# Antibody edits against a DUF1048 domain-containing protein

A glutamate on a helix of the target, a DUF1048 domain-containing protein from Lactobacillaceae, sits where the two chains of an antibody Fv meet and draws contacts from both. All structures and outcomes here are computed, and would need confirming by experiment.

Target sequence: MTDIKNSIHNMLADKKRYKQFLKDTQALPVPYAETVNALTKYIWNFAGSGAAMEVLEEVLHIFQESSVENVSVRQIVGEDPVEFAENIMAQYPEQLWLIKYRNRLRQKVAEAEKL

Starting Fv: VH: DVQLQESGPSLVKPSQTLSLTCSVTGDSKRIKLLSWIRKFPGNRLEYMGYVSYNGNTYYNPSLKSRISITRDTSKNQYYLDLNSVTTEDTATYYCANKLHGYWGQGTLVTVSA VL: DIVLTQSPATLSVTPGNSVSLSCRASQSVSNYLHWYQQKSHESPRLLIKFANQLQSGIPSRFSGSGSGTDFTLSINSVETEDFGMYFCQQAYKQPRTFGGGTKLEIK

In silico complex, binder last:
């Protein structure tokens, strides 16, 4: 949460773009919207780069197109949501710090599964 | 901005394979899911299937194992193969990204002896 | 297969008047119901997604309503460029199916 708040502060120059992204995410059917929200929180750890918005929009576009065809969240994301996010971020070279945040996500989901 | 164009033969004989290509020009990154849809004489539309950005496919069960949808990302092309065609496969074939409203202009394929 | 029944099959209207097109599903499709327009000699285009969400670039005179089994596409003050075929399509269950269409024509 702290990282996400700091990232939102750093994106003041692109505030309209982020507001539109949030609006479009909420227009998705619930399973897709919740998945995009989770991916957004994960990806936001890399904020401080202009490419963060491009990654988020890429994710949104995938879910927008897939939701129209009612493709399941599992089919969109595959077995590992970290791998899904990192494959998209790899298309934007400024996202080189992925390894740290990948390991954190895997650890947190593994911990959540034990609750 | 994206444009889609279907290409392939306009006449195919029964029992042969109908093969069509959908070429994408412009910002091809915007295509995350490409569908094939056909329109029969009499204005009836049939959803044939899709291929997604990660290679995931869906095929209409009515086409069973006759259909294959593939893509070549290096050429920005998508392919439809429909095996063992009959005269009932005569239709206008479209490739489409339905969300963004990018549809090819359609290509009429006639199946006749 | 989910059957989508569109009515009327043909609808004649004078430009400036408003119309409603019906699409009824044989079983619930939730809100996974999309509306397409196809004018003569053109490719279909998406008008409404998820029953009531207007697609970007589509005039606001188009609107959609309904959920489950009964859906309506409304056109407020029909314009001459609106004449053509209208199809509903469900993506709730396999196979994805289209309705038979409603032809909107000038009276």
């Amino acid at each position: 949460m702290t990282d996400i708040k700091n990232s939102i502060h750093n994106m003041l120059a692109d505030k309209k773009r982020y507001k539109q992204f949030l609006k479009d995410t909420q227009a998705l059917p619930v399973p897709y919207a919740e998945t995009v929200n989770a991916l957004t929180k994960y990806i936001w750890n890399f904020a401080g780069s202009g490419a963060a918005m491009e990654v988020l929009e890429e994710v949104l576009h995938i879910f927008q197109e897939s939701s129209v065809e009612n493709v399941s969240v599992r089919q969109i994301v595959g077995e590992d949501p970290v791998e899904f996010a990192e494959n998209i971020m790899a298309q934007y070279p400024e996202q080189l710090w992925l390894i740290k945040y990948r390991n954190r996500l895997r650890q947190k989901v593994a911990e959540a599964e034990k609750l | 901005d994206v444009q889609l164009q279907e290409s392939g033969p306009s006449l195919v004989k029964p029992s042969q394979t109908l093969s069509l290509t959908c070429s994408v020009t412009g910002d091809s990154k915007r295509i995350k899911l490409l569908s094939w849809i056909r329109k029969f004489p009499g204005n009836r539309l049939e959803y044939m299937g899709y291929v997604s950005y990660n290679g995931n496919t869906y095929y209409n069960p009515s086409l069973k194992s006759r259909i294959s949808i593939t893509r070549d990302t290096s050429k920005n092309q998508y392919y439809l193969d429909l095996n063992s065609v009959t005269t009932e496969d005569t239709a206008t074939y479209y490739c489409a990204n339905k969300l963004h409203g990018y549809w090819g202009q359609g290509t009429l394929v006639t199946v006749s002896a | 297969d989910i059957v989508l029944t569109q009515s009327p099959a043909t609808l004649s209207v004078t430009p400036g008047n408003s119309v409603s097109l019906s699409c009824r599903a044989s079983q619930s499709v939730s809100n996974y119901l999309h509306w397409y327009q196809q004018k003569s000699h053109e490719s279909p285009r998406l008008l409404i997604k998820f029953a009531n969400q207007l697609q970007s670039g589509i005039p606001s005179r188009f609107s959609g309503s309904g959920s489950g089994t009964d859906f309506t596409l409304s056109i407020n003050s029909v314009e001459t460029e609106d004449f053509g075929m209208y199809f509903c399509q469900q993506a709730y269950k396999q196979p994805r199916t289209f309705g038979g269409g409603t032809k909107l024509e000038i009276k």

Numbering runs sequentially along each chain and follows no antibody scheme. The glutamate is target E69, which forms a hydrogen bond with heavy-chain Y47 and a salt bridge with heavy-chain K98. One helical turn away, target E65 meets CDR-H1 and CDR-H3. Each variant is compared with the baseline, the best design so far.

## Heavy-chain L99Y

Heavy-chain L99Y ranks far worse than the starting design. The CDR-H3 leucine lies against target Q64, E65 and V68. With the larger, more polar tyrosine, the Fv cannot be placed reliably, so no new contacts are available to explain the drop. Leucine stays.

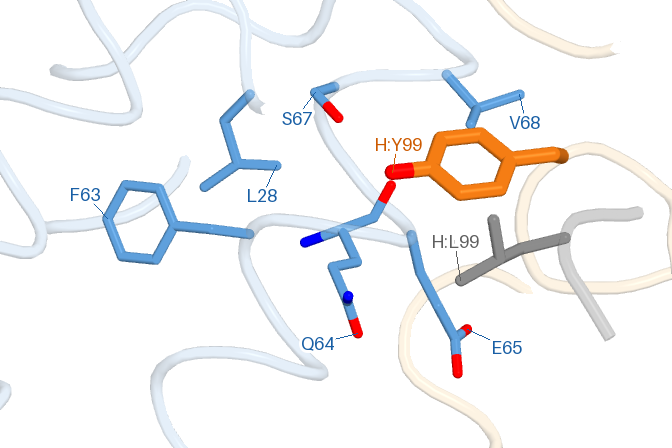
Heavy-chain L99Y is laid onto the earlier pose, with the old side chain gray, the new one orange, and target residues including Q64, E65 and V68 blue. Throughout, dashed lines are the polar contacts of just the one model drawn; some don't hold up in repeat predictions, and the text doesn't count them.

## Light-chain Y32F

With light-chain Y32F, the design ranks about the same. Both rings at this CDR-L1 position rest against target P29 and N70, which suggests that the hydroxyl adds little in this setting. The edit is not kept.

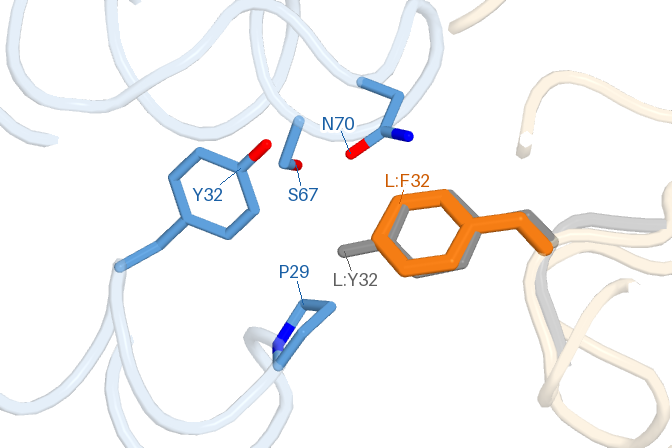
Light-chain Y32F appears beside target P29, Y32, S67 and N70.

## Heavy-chain K29R with light-chain Y32I/H34N/F50M

Combining heavy-chain K29R with light-chain Y32I/H34N/F50M gives a variant that ranks far worse. Heavy-chain K29 only grazes target Y92, but the light-chain rings cover target P29, S67, V68 and N70, and light-chain H34 hydrogen-bonds to the V68 backbone. Losing those flat surfaces may be the cost, though the variant has no dependable pose and no edit is isolated. The baseline stands.

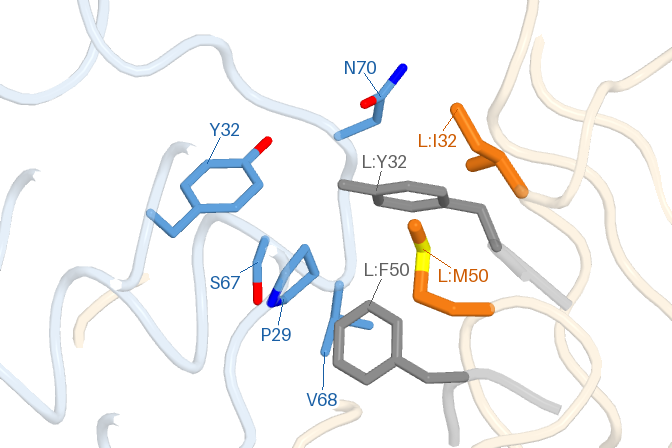
Light-chain Y32I/F50M is shown with target P29, S67, V68 and N70.

## Heavy-chain S52I

Heavy-chain S52I ranks better and becomes the baseline. The CDR-H2 serine makes no lasting contact, whereas isoleucine reaches target V71. Nearby, heavy-chain L33 gains packing against target E65, and heavy-chain Y53 against target I76. The branched hydrocarbon probably helps by covering a nonpolar patch that serine leaves open.

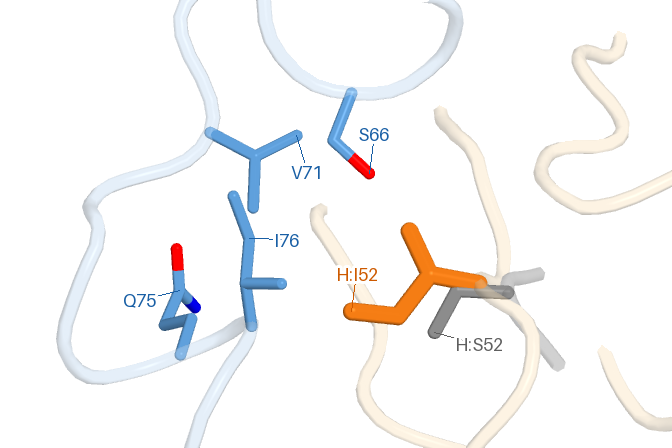
Heavy-chain S52I is drawn near target S66, V71, Q75 and I76.

## Heavy-chain L99Y on the S52I baseline

Made alongside heavy-chain I52, heavy-chain L99Y ranks about level with the baseline and is not adopted. Tyrosine keeps leucine's contacts with target Q64, E65 and V68 and adds a hydrogen bond to Q64. The ring can evidently fit, so its earlier result seems to depend on the surrounding sequence.

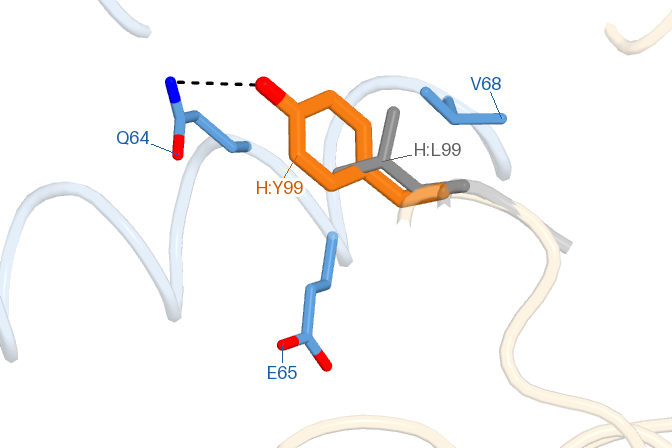
Heavy-chain L99Y faces target Q64, E65 and V68.

## Heavy-chain L33Y with light-chain Y32L/F50L/R96F

The variant carrying heavy-chain L33Y and light-chain Y32L/F50L/R96F ranks far worse and is dropped. In the baseline, heavy-chain L33 sits against target E65 and E69, light-chain R96 hydrogen-bonds to the E69 backbone, and both light-chain rings touch target P29. No trustworthy pose emerges after the edits. Crowding in CDR-H1 and lost aromatic packing are plausible causes that cannot be separated.

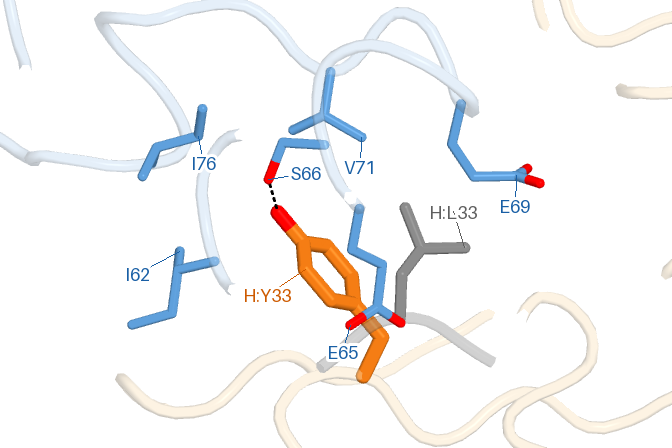
Heavy-chain L33Y is shown among target E65, S66, E69 and V71.

## Heavy-chain I52N/Y53L/L99F with light-chain A91L

Heavy-chain I52N/Y53L/L99F with light-chain A91L ranks far worse, leaving the baseline unchanged. CDR-H2 gives up the isoleucine on target V71 and the tyrosine spanning target I62, I76 and F84. The other edits add bulk beside target V68 and E69. The variant's placement is uncertain, so blaming either lost packing or added bulk is conjecture.

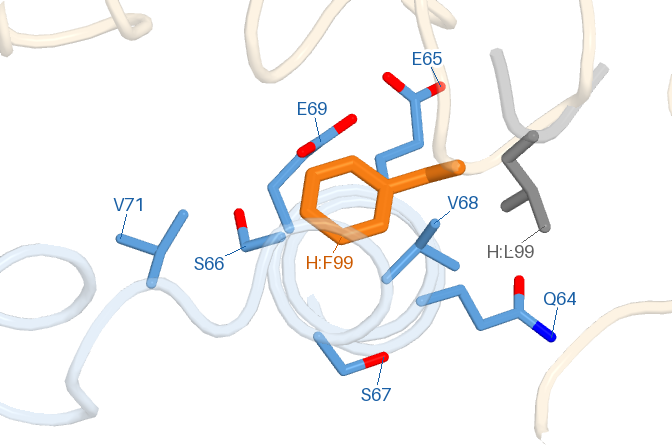
Heavy-chain L99F is overlaid on the earlier pose beside target Q64, E65, V68 and E69.

## Heavy-chain N56D/K98G/L99Y/H100Y

With heavy-chain N56D/K98G/L99Y/H100Y, the design ranks better, and all four edits enter the baseline. In CDR-H3, Y99 adds a hydrogen bond to target Q64 while retaining leucine's contacts. Heavy-chain Y100, like histidine before it, lies against target E65 and hydrogen-bonds to it. Heavy-chain N97 also gains packing on E65, and light-chain Y32 exchanges its contact with target P29 for a hydrogen bond to N70.

Several polar links disappear. Heavy-chain G98 cannot form the salt bridge to target E69, heavy-chain positions 54 and 56 lose their hydrogen bonds to the target Q75 backbone, and light-chain A91 loses its bond to target N70. Broader aromatic cover of the helix, perhaps eased by glycine's flexibility, may outweigh these losses, but no single edit can take the credit.

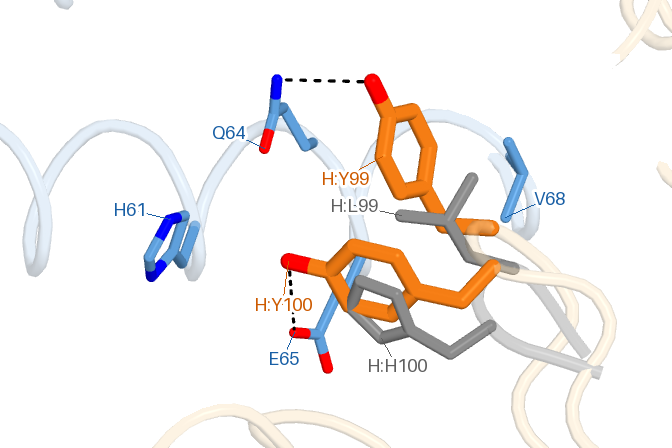
Heavy-chain L99Y/H100Y appears with target H61, Q64, E65 and V68.

## Light-chain R96L

Light-chain R96L leaves the ranking essentially unchanged. This CDR-L3 position trades a hydrogen bond to the target E69 backbone for packing against that residue. Heavy-chain S35 gains a hydrogen bond to E69, while heavy-chain Y47 and Y50 lose their packing on it. The changes may roughly cancel, and arginine is retained.

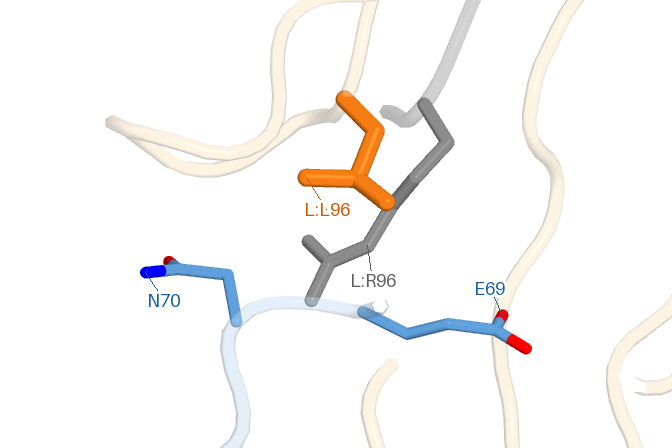
Light-chain R96L sits next to target E69 and N70.

## Heavy-chain L33I/I52L/Y99F with light-chain F50R

Together, heavy-chain L33I/I52L/Y99F and light-chain F50R rank far worse and are set aside. Heavy-chain I33 and L52 preserve the earlier contacts, but F99 lacks the hydroxyl to bond with target Q64. Light-chain R50 hydrogen-bonds to target S67 and no longer covers V68. Target E69 also loses its contacts with heavy-chain Y47 and Y50. Looser enclosure of V68 and E69 may explain the drop, whichever edits cause it.

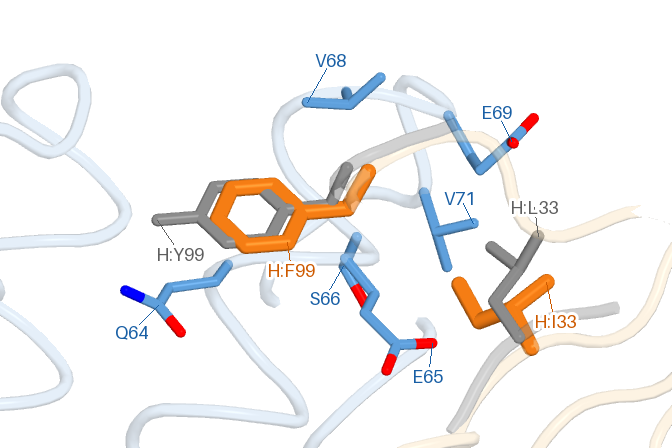
Heavy-chain L33I/Y99F is drawn with target Q64, E65, S66, V68 and E69.

## Heavy-chain L33H

Heavy-chain L33H ranks worse, so leucine remains. Histidine keeps the backbone hydrogen bond to target E65 and still touches E65 and E69. Heavy-chain R30 gains a hydrogen bond to target H61, but heavy-chain Y50 and N97 lose packing on target E69 and E65, respectively. A polar ring may fit this space less well and unsettle its neighbours.

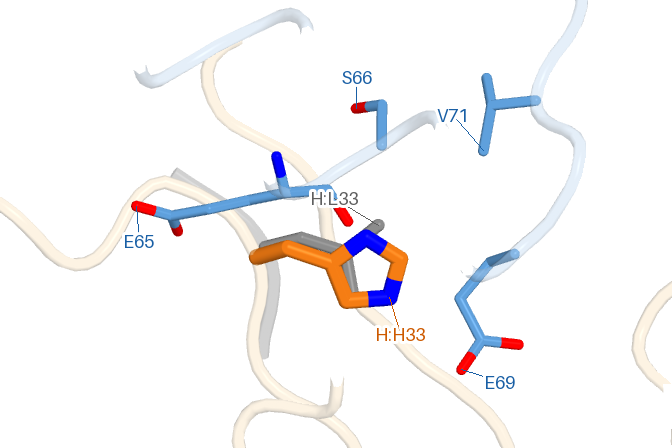
Heavy-chain L33H lies beside target E65, S66, E69 and V71.

## Heavy-chain R30Y/K32I/S35Y with light-chain Y32K

Heavy-chain R30Y/K32I/S35Y plus light-chain Y32K ranks far worse and is not carried forward. The edits remove the salt bridge from heavy-chain K32 to target E58, along with the light-chain ring on target N70. They also put large rings at CDR-H1 positions that only brush the target. Without a credible pose, the damage cannot be traced to any one change.

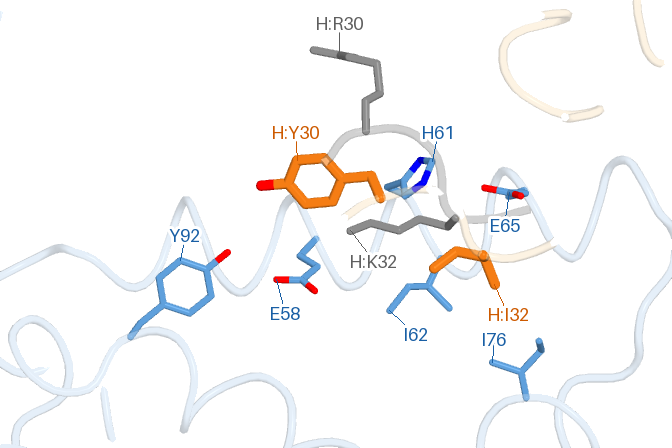
Heavy-chain R30Y/K32I is shown near target E58, H61, I62 and E65.

## Heavy-chain L33A

The heavy-chain L33A variant ranks worse and is discarded. Alanine preserves the backbone hydrogen bond and packing with target E65 but no longer reaches E69. New E69 contacts from heavy-chain S35 and light-chain R96 apparently do not compensate. Taken with the histidine result, this suggests that both reach and nonpolar character matter here.

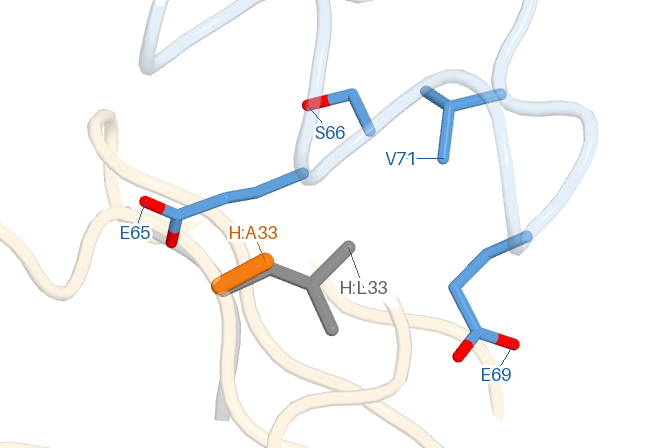
Heavy-chain L33A appears with target E65, S66, E69 and V71.

## Heavy-chain Y53V

After heavy-chain Y53V, the design ranks worse. Tyrosine spans target I62, I76 and F84 and hydrogen-bonds to the I76 backbone, whereas valine reaches only I62. Neighbouring CDR-H2 residues gain contacts with target Q75, seemingly a poor substitute for covering this hydrophobic patch. The baseline keeps tyrosine.

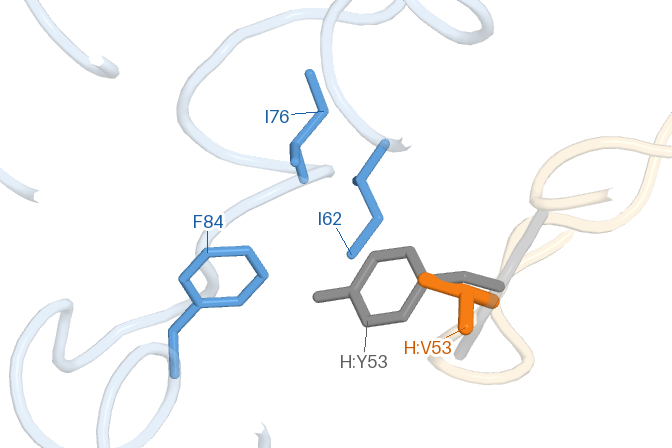
Heavy-chain Y53V faces target I62, I76 and F84.

## Heavy-chain L33M/I52V/T57Q/Y99L

Heavy-chain L33M/I52V/T57Q/Y99L ranks far worse and is not kept. On the heavy chain, V52 scarcely reaches target V71, L99 loses the hydrogen bond to target Q64, and Q57 finds no stable partner. Heavy-chain M33 shifts its packing from target E65 toward V71, and heavy-chain K32 loses packing on target H61 and E65. Several modest losses may be adding up.

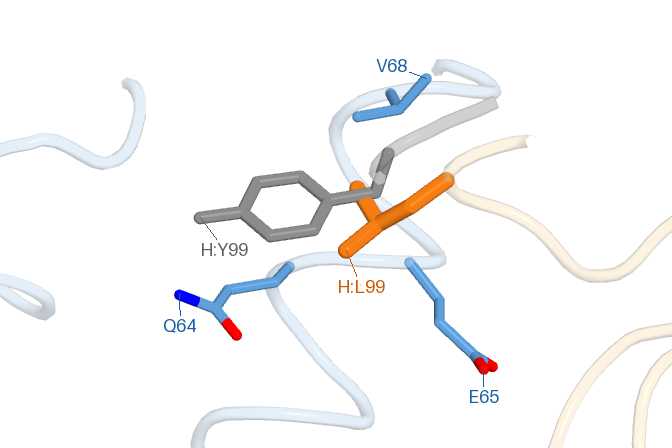
Heavy-chain Y99L is drawn beside target Q64, E65 and V68.

## Final design: heavy-chain S52I/N56D/K98G/L99Y/H100Y

The best design carries heavy-chain S52I/N56D/K98G/L99Y/H100Y with the original light chain. It ranks far better than the start, and its interface is predicted with moderate confidence.

Final Fv: VH: DVQLQESGPSLVKPSQTLSLTCSVTGDSKRIKLLSWIRKFPGNRLEYMGYVIYNGDTYYNPSLKSRISITRDTSKNQYYLDLNSVTTEDTATYYCANGYYGYWGQGTLVTVSA VL: DIVLTQSPATLSVTPGNSVSLSCRASQSVSNYLHWYQQKSHESPRLLIKFANQLQSGIPSRFSGSGSGTDFTLSINSVETEDFGMYFCQQAYKQPRTFGGGTKLEIK

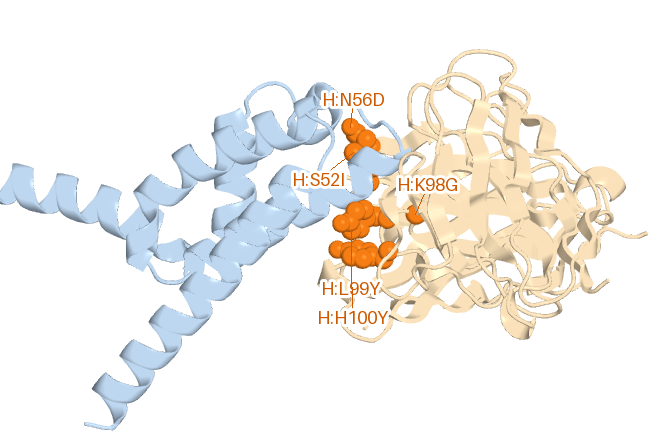
The whole final complex shows the target in pale blue and the binder in pale orange, with side chains that differ from the start as orange spheres.

## What this target wants from a binder

The predictions favor close enclosure of the target helix around E65 and E69. Heavy-chain position 33 does better with leucine than with alanine or histidine. Heavy-chain Y47 supplies a hydrogen bond to target E69, while heavy-chain Y99 and Y100 bond to target Q64 and E65, although these CDR-H3 tyrosines are favored only as part of a combined change. A salt bridge to E69 appears dispensable in that combination.

Beside the helix, the predictions favor nonpolar side chains with enough reach: isoleucine at heavy-chain 52 for target V71, and tyrosine at heavy-chain 53 for target I62, I76 and F84. Single edits support both choices.

Evidence for keeping heavy-chain K32 opposite target E58, and rings at light-chain 32, 34 and 50 over target P29, V68 and N70, is weaker because it comes from combined edits. The predictions argue against shortening heavy-chain 33, 52 or 53, and against replacing aromatic contacts with non-aromatic side chains while altering several other positions.